# A minibinder against a bacterial GrpB family protein

The binder covered a mixed surface on a bacterial GrpB family protein: a patch of strands with hydrophobic side chains, helices bearing charged and polar groups, and loops presenting tryptophans. The 72-residue minibinder met it with an N-terminal loop and parts of three helices.

Target sequence: MSEEEIRAVYVGAPPRLSGRVVLVEYDPAWPGLYEREAARIRGALGAAVAGLAHVGSTSVPGLAAKPIVDVVLTVADSADEASYVPALEAAGYVLRIREPGWLEHRMFKGPDTDVNLHVFTAGEPEVARMVAFRDRLRASEADRVLYERTKRELAGRDWAYVQQYAEEKAGVVADILGRA

Starting design: QFDFFLLFDDDAYLMAVLRFVYELSKDTDDEDELYDAAEEFLQEYTDDPEDIDFYMRPVRNFIREMFRRRRR

In silico complex, binder last:
């Protein structure tokens, strides 16, 4: 989205950080948006890319999702910002989240797509968990239906009770991963 | 252990501040310290007081509930 499109949506809508974003039906355009971002990232980083994957609900055909493309990038050492941040910024990504206390996670927003670009160190087990969850939902209609129903129910709840929300969602995710 | 790692379909900024607060809470029993730390964390990402108020409401409720559960 352009800055003007974002500003137009903002009139009577949530603030510039991520606010209430509703689930929409699966959009078959999402894989193409991922491929465009993947090409931009590989062009910016070249051999520094250790791994790159489309994750999250937009990576699962037939699953309702927030229309935000989640991309996971792994690099040799995500704490070594000099090795990847300037190149991603030159490509138009903007660093928005830095979490040294949690897996040295970084997150960027993209210039053209509503994308969350997550960066972790190669070999991080949580990245394997993200991919395994995606793969399970791709393979199992029953788990896809369960997860979508869970998301719709939780989206209707007051964010003031975020701990209940997080626990219920984490429980469903753990059950799905345990079946894989 | 409380598992916040569900990046997908969650508000990424909310989840980041909750993870930060949860980790910091292992080193303190002081709720007010956590409220202050969460606000400072959010200020790295936004100057807008409406954004800060939007996120601080669920963050405060999380902190209160976390400590209530620890006292049980």
């Amino acid at each position: 989205m352009s800055e003007e499109e974002i500003r137009a949506v903002y009139v009577g809508a949530p603030p510039r950080l991520s606010g209430r974003v509703v689930l929409v039906e699966y959009d078959p355009a999402w894989p193409g948006l991922y491929e465009r971002e993947a090409a931009r990232i590989r062009g910016a980083l070249g051999a520094a890319v250790a791994g790159l994957a489309h994750v999250g609900s937009t990576s699962v055909p037939g699953l309702a999702a927030k229309p935000i493309v989640d991309v996971v990038l792994t690099v040799a050492d995500s704490a070594d910002e000099a090795s990847y941040v300037p190149a991603l910024e030159a490509a138009g990504y903007v660093l928005r989240i830095r979490e040294p206390g949690w897996l040295e996670h970084r997150m960027f927003k993209g210039p053209d797509t509503d994308v969350n670009l997550h960066v972790f160190t190669a070999g991080e087990p949580e990245v394997a968990r993200m991919v395994a969850f995606r793969d399970r939902l791709r393979a199992s209609e029953a788990d896809r239906v369960l997860y979508e129903r869970t998301k719709r129910e939780l989206a209707g709840r007051d964010w003031a009770y975020v701990q209940q929300y997080a626990e219920e969602k984490a429980g469903v995710v753990a059950d799905i991963l345990g079946r894989a | 252990q409380f598992d916040f790692f569900l990046l997908f379909d969650d508000d990424a900024y909310l989840m980041a501040v909750l993870r930060f607060v949860y980790e910091l809470s292992k080193d303190t029993d002081d709720e007010d310290e956590l409220y202050d730390a969460a606000e400072e964390f959010l200020q790295e990402y936004t100057d807008d007081p409406e954004d800060i108020d939007f996120y601080m409401r669920p963050v405060r409720n999380f902190i209160r509930e976390m400590f209530r559960r620890r006292r049980r």

All structures and outcomes here were computed predictions, not laboratory measurements. Mutations refer to the binder, and each mutant was made from and compared with the working design, the best so far.

## The N-terminal loop and helix 1

The F5Y, L7S, F8Y mutant showed no clear change in predicted affinity. Binder position 5 loosened from target Glu126 and Met130, and position 7 left target Trp102, His118 and Phe120. Position 8 traded target Val55, Gly56, Asp70 and Met130 for Phe133. The contacts did not explain why so much lost packing was tolerated, and the starting design was kept.

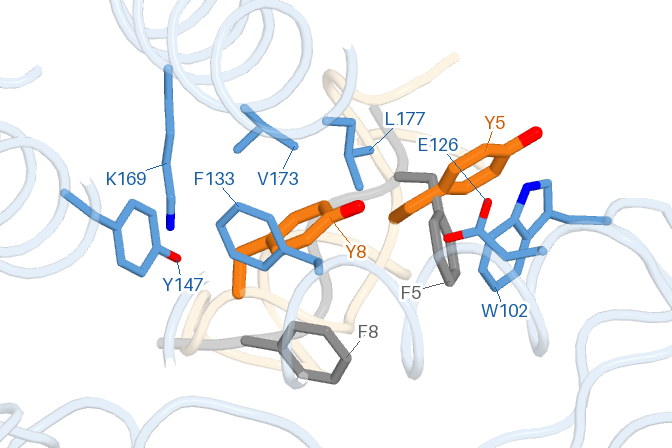
F8Y and F5Y near target Trp102, Glu126 and Phe133, with old side chains gray, new ones orange and target residues blue. Here and below, any dashes link polar atoms that lie close in one sampled model; only those that persist from model to model count as bonds in the text.

R19K appeared detrimental to predicted binding. Like the arginine, the lysine formed a salt bridge with target Glu99 and lay against Trp102, but binder Tyr13 lost its packing on target Arg96 and Ile97. Arginine's flat guanidinium group may have seated helix 1 better than charge alone could.

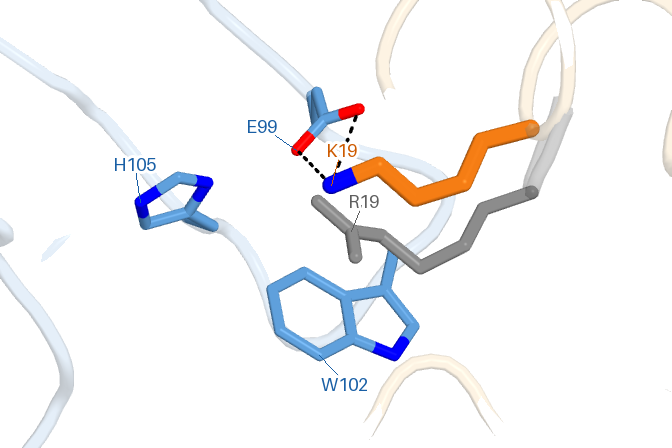
R19K with target Glu99, Trp102 and His105.

With F2E, the binder was predicted to bind about as well as before. The phenylalanine had rested on target Gln163, Ala166 and Glu167, whereas the glutamate only grazed Glu126. The pose shifted and binder Phe4 reached target Ala166, perhaps compensating. The mutation was not kept.

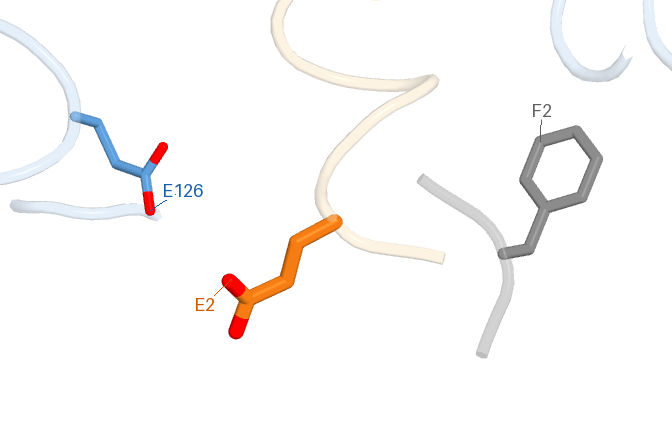
F2E near target Glu126, with the old binder laid onto the new pose.

## The helical face

Modelling suggested that D51M did not affect recognition of the target. The aspartate in helix 3 had touched target Leu17, but the methionine found no lasting partner. The binder shifted, and its Tyr13 and Thr46 also left Leu17. A hydrophobic side chain brought no new packing here and was not adopted.

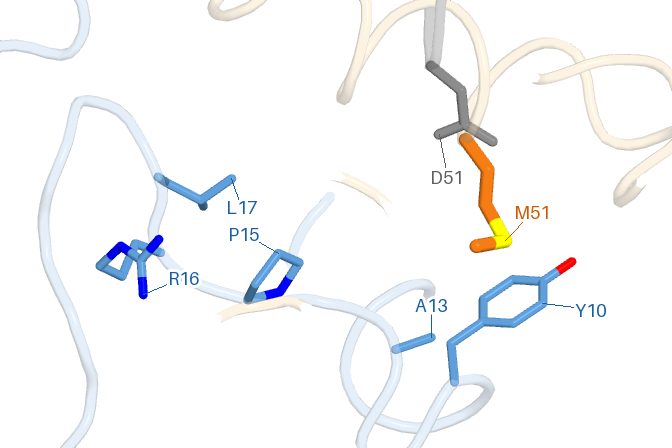
D51M near target Pro15, Arg16 and Leu17.

The A12P, F54Y, R72Q mutant looked like a better binder in the prediction and became the working design. At the start of helix 1, binder Pro12 kept the alanine's contact with target Met107 and added Ile97. Binder Tyr54 packed against target Arg20 and Trp159, where phenylalanine had only brushed Ser18 and Gly19. Position 72 had no stable contact either way. Proline often suits a helix's first turn, and the added packing plausibly helped, but no single mutation could be credited.

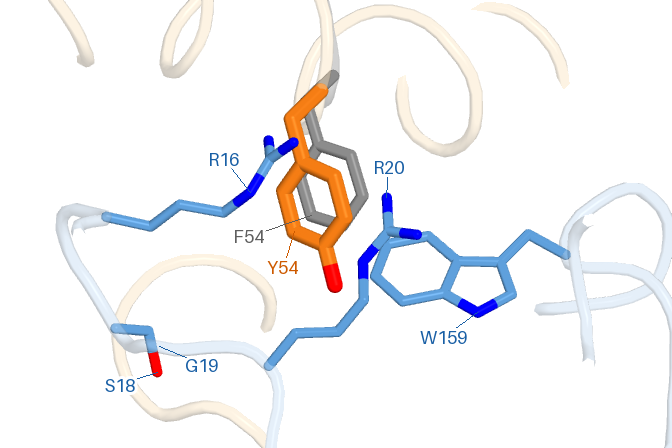
F54Y with target Ser18, Gly19, Arg20 and Trp159.

The A16M mutant gave no change in computed affinity. Methionine retained the alanine's contacts with target Ile97 and Glu99 and reached Ala8, while binder Asp11 lost a hydrogen bond to target Ser18. The site had room for a longer side chain, but alanine sufficed and stayed.

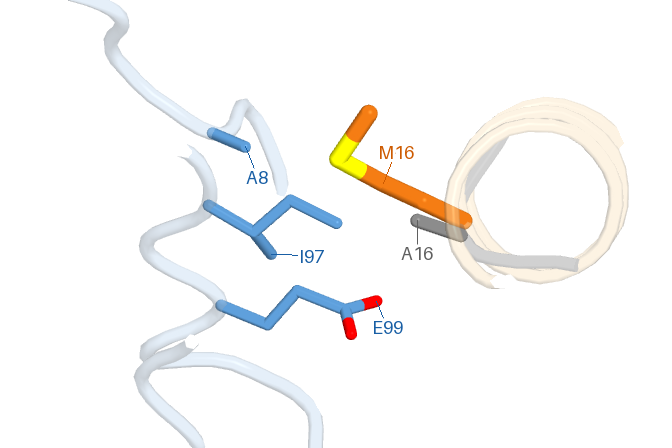
A16M with target Ala8, Ile97 and Glu99.

M66F appeared inconsequential for modelled binding. The methionine in helix 3 had no regular partner, and the ring merely skimmed target Gln163, probably too peripheral to bury much surface. Methionine was retained.

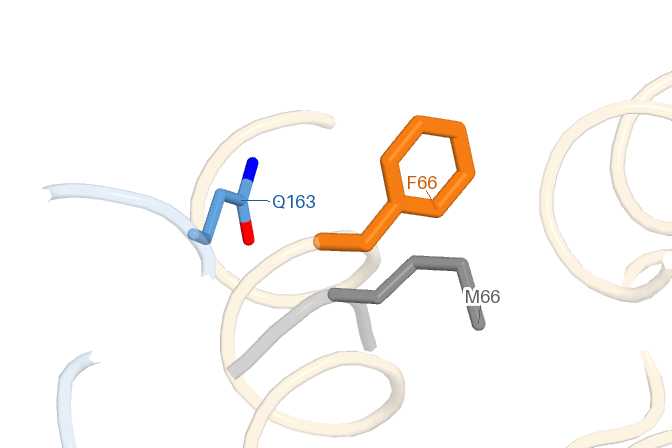
M66F beside target Gln163.

## The loop and its flanking helices

As for F8R, E50Q and Y54Q together, the binder was predicted to bind worse. Binder Phe8 had sat among target Val55, Asp70, His118, Phe120 and Met130; arginine instead lay along Ala166, Lys169, Ala170 and Val173. Binder Gln50 grazed target Arg16, while Gln54 exchanged packing on target Arg20 and Trp159 for a hydrogen bond to the Leu17 backbone. The pose moved, and binder Asp9 lost hydrogen bonds to the target's Ser57 backbone and Tyr147. Emptying a largely hydrophobic pocket was a plausible cause, though not an isolated one.

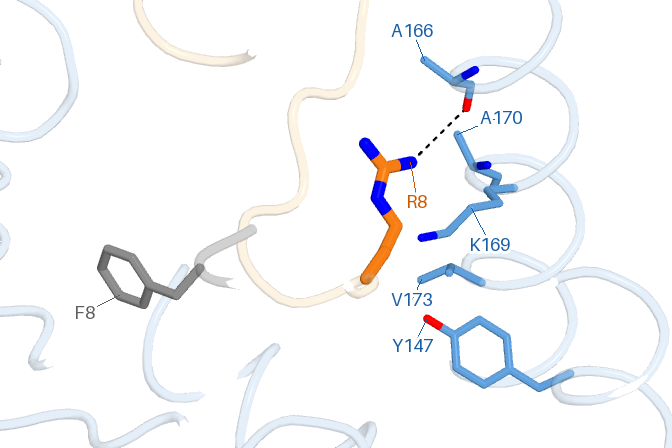
F8R with target Ala166, Lys169, Ala170 and Val173, the old binder laid onto the new pose.

The model suggested that F4G, L6F and R57E together left recognition unchanged. Binder positions 4 and 6 lost packing on target Ala170 and Trp102, respectively. Position 57 gave up salt bridges to target Glu3 and Asp158, placing like charge near Asp158 but packing on Trp159. Binder Asn61 gained a hydrogen bond to that tryptophan's backbone, possibly offsetting the losses. None of the mutations was kept.

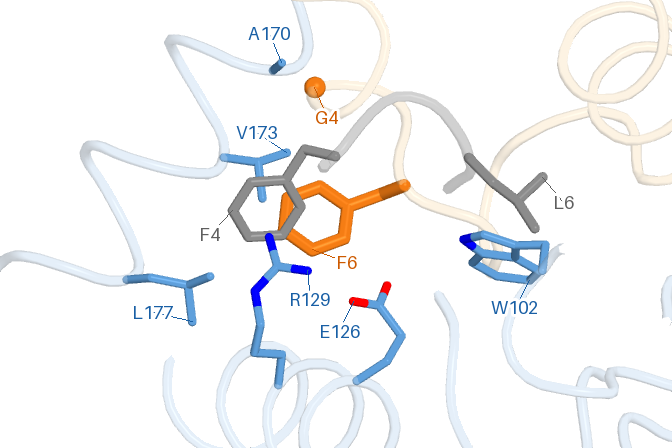
L6F and F4G near target Trp102, Glu126, Arg129 and Ala170.

D11Y looked like a worse binder than the working design in the model. The aspartate had hydrogen-bonded to target Ser18, whereas tyrosine packed against Val21, Trp159 and Tyr165. Nearby, binder Asp9 lost its hydrogen bonds to target Ser57 and Tyr147. The ring may have gained its contacts at the cost of the loop's polar anchoring.

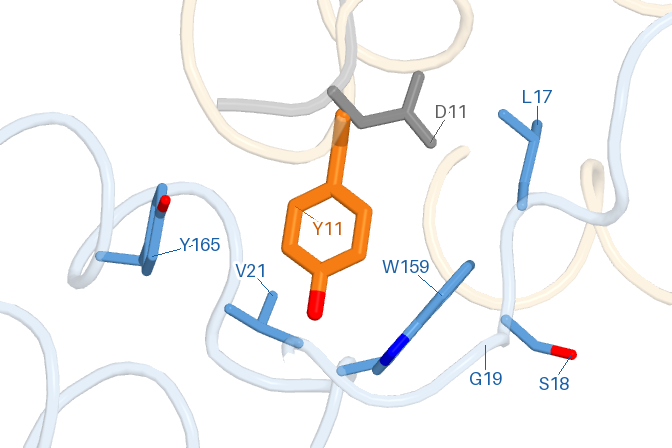
D11Y with target Ser18, Val21, Trp159 and Tyr165.

The E23F mutant showed a gain in predicted affinity and was carried forward. The glutamate in helix 1 had made no persistent contact, but phenylalanine packed on target Trp102. Binder Phe2 and Leu7 also picked up target Gln163 and Met130, respectively. Covering the tryptophan with another aromatic ring probably supplied the benefit.

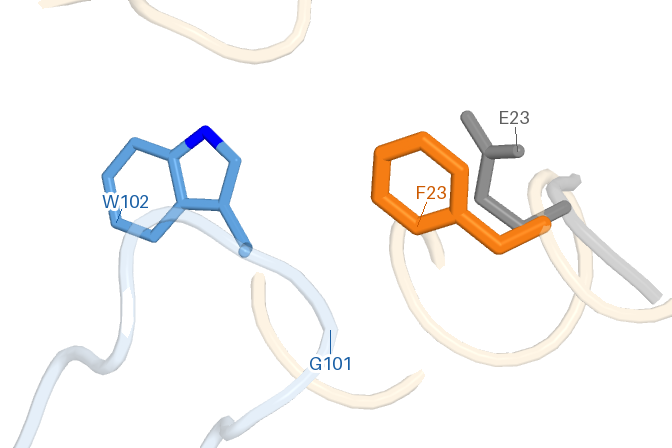
E23F beside target Gly101 and Trp102.

D11N appeared to weaken predicted binding. The aspartate was now only lightly touching target Ser18, Lys66 and Trp159, and asparagine kept just the glancing contact with Lys66. Such small differences explained little. Since tyrosine had also fared worse, the negative charge may have mattered, perhaps through attraction to that lysine.

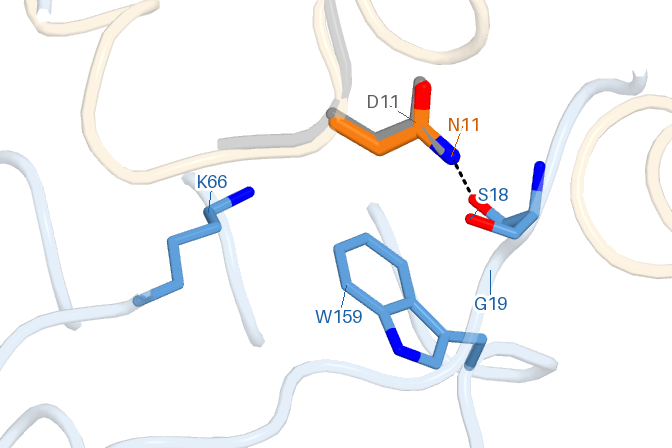
D11N with target Ser18, Lys66 and Trp159.

With R57L, modelled binding stayed about the same. Leucine gave up the salt bridge to target Asp158 and found no replacement. As with the earlier glutamate, this suggested that the ion pair contributed little, although arginine remained in the working design.

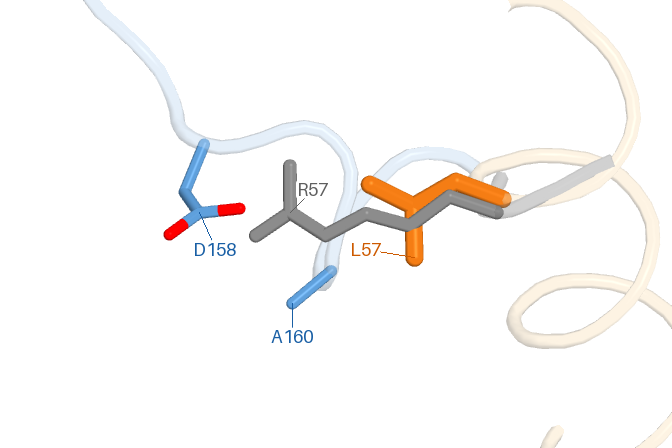
R57L near target Asp158 and Ala160.

## Helix 2 and the loop pocket

Our model suggested that Y45M enhanced recognition, and it joined the working design. The tyrosine in helix 2 had packed on target Leu17, Arg96 and Ile97, which methionine touched only lightly. Contacts alone did not account for the gain; a slimmer, flexible side chain may have fitted with less strain.

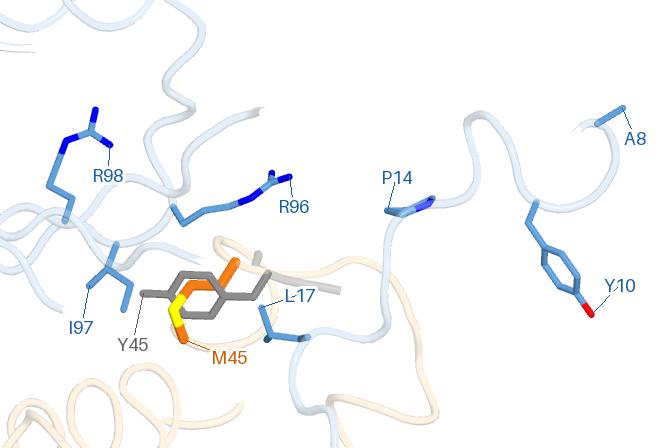
Y45M with target Leu17, Arg96 and Ile97.

The F2Y, F8H, D9N mutant was predicted to be a poorer binder than the working design. Binder position 2 left target Gln163 and Ala166, and His8 lost the phenylalanine's packing on target Val55, Val72, His118 and Met130. Binder Asn9 made none of the aspartate's hydrogen bonds to target Ser57 and Tyr147. Since F2E had been tolerated, positions 8 and 9 were the likelier causes, but their effects could not be separated.

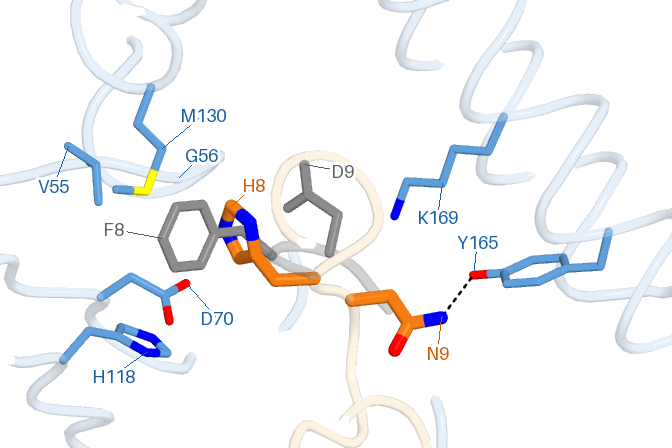
F8H and D9N near target Val55, Asp70, His118, Met130 and Lys169.

The M45W mutant showed a loss in computed affinity. Tryptophan packed on target Tyr10 and Pro14, away from the methionine's light contacts with Leu17, Arg96 and Ile97. Binder Thr46 and Asp51 lost contacts with target Leu17, and binder Tyr55 left target Trp159. As methionine outperformed both aromatics, bulk here probably interfered with neighbouring contacts.

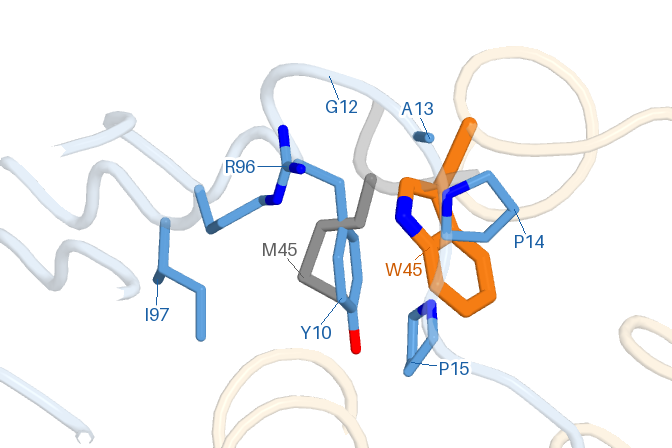
M45W with target Tyr10, Pro14, Arg96 and Ile97.

## The whole interface

The best design carried A12P, E23F, Y45M, F54Y and R72Q. It was predicted to bind far better than the starting design, with a confidently modelled interface.

Final design: QFDFFLLFDDDPYLMAVLRFVYFLSKDTDDEDELYDAAEEFLQEMTDDPEDIDYYMRPVRNFIREMFRRRRQ

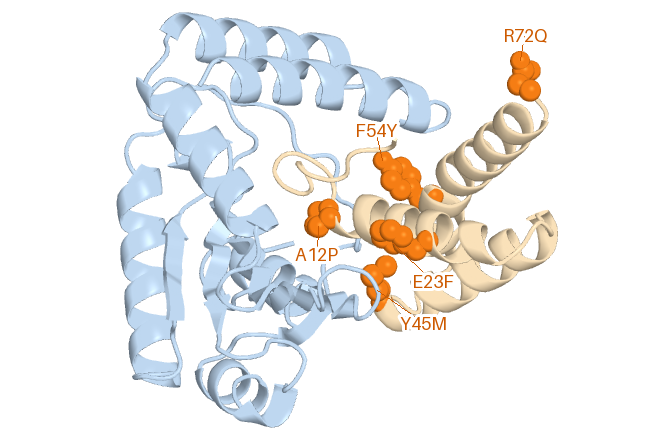
The final complex, with the target pale blue, the binder pale orange and side chains that differ from the start as orange spheres.

The predictions favored a loop with Phe8 in the target's Val55, His118 and Met130 pocket, Asp9 bonded to target Ser57 and Tyr147, and aspartate at binder position 11. Every mutant that broke those Asp9 bonds fared worse. The evidence for Phe8 was weaker, since it changed only in combinations and one containing tyrosine was tolerated.

On the helices, the predictions favored binder Arg19 against target Glu99, an aromatic at binder position 23 on target Trp102, and flexible methionine at binder position 45. Binder Pro12 near target Met107 and Tyr54 on target Trp159 were supported only as part of a joint change. Binder positions 2, 16, 51, 57 and 66 tolerated the substitutions tried. The changes to avoid were lysine at 19, tyrosine or asparagine at 11, large rings at 45 and, less certainly, arginine or histidine at 8.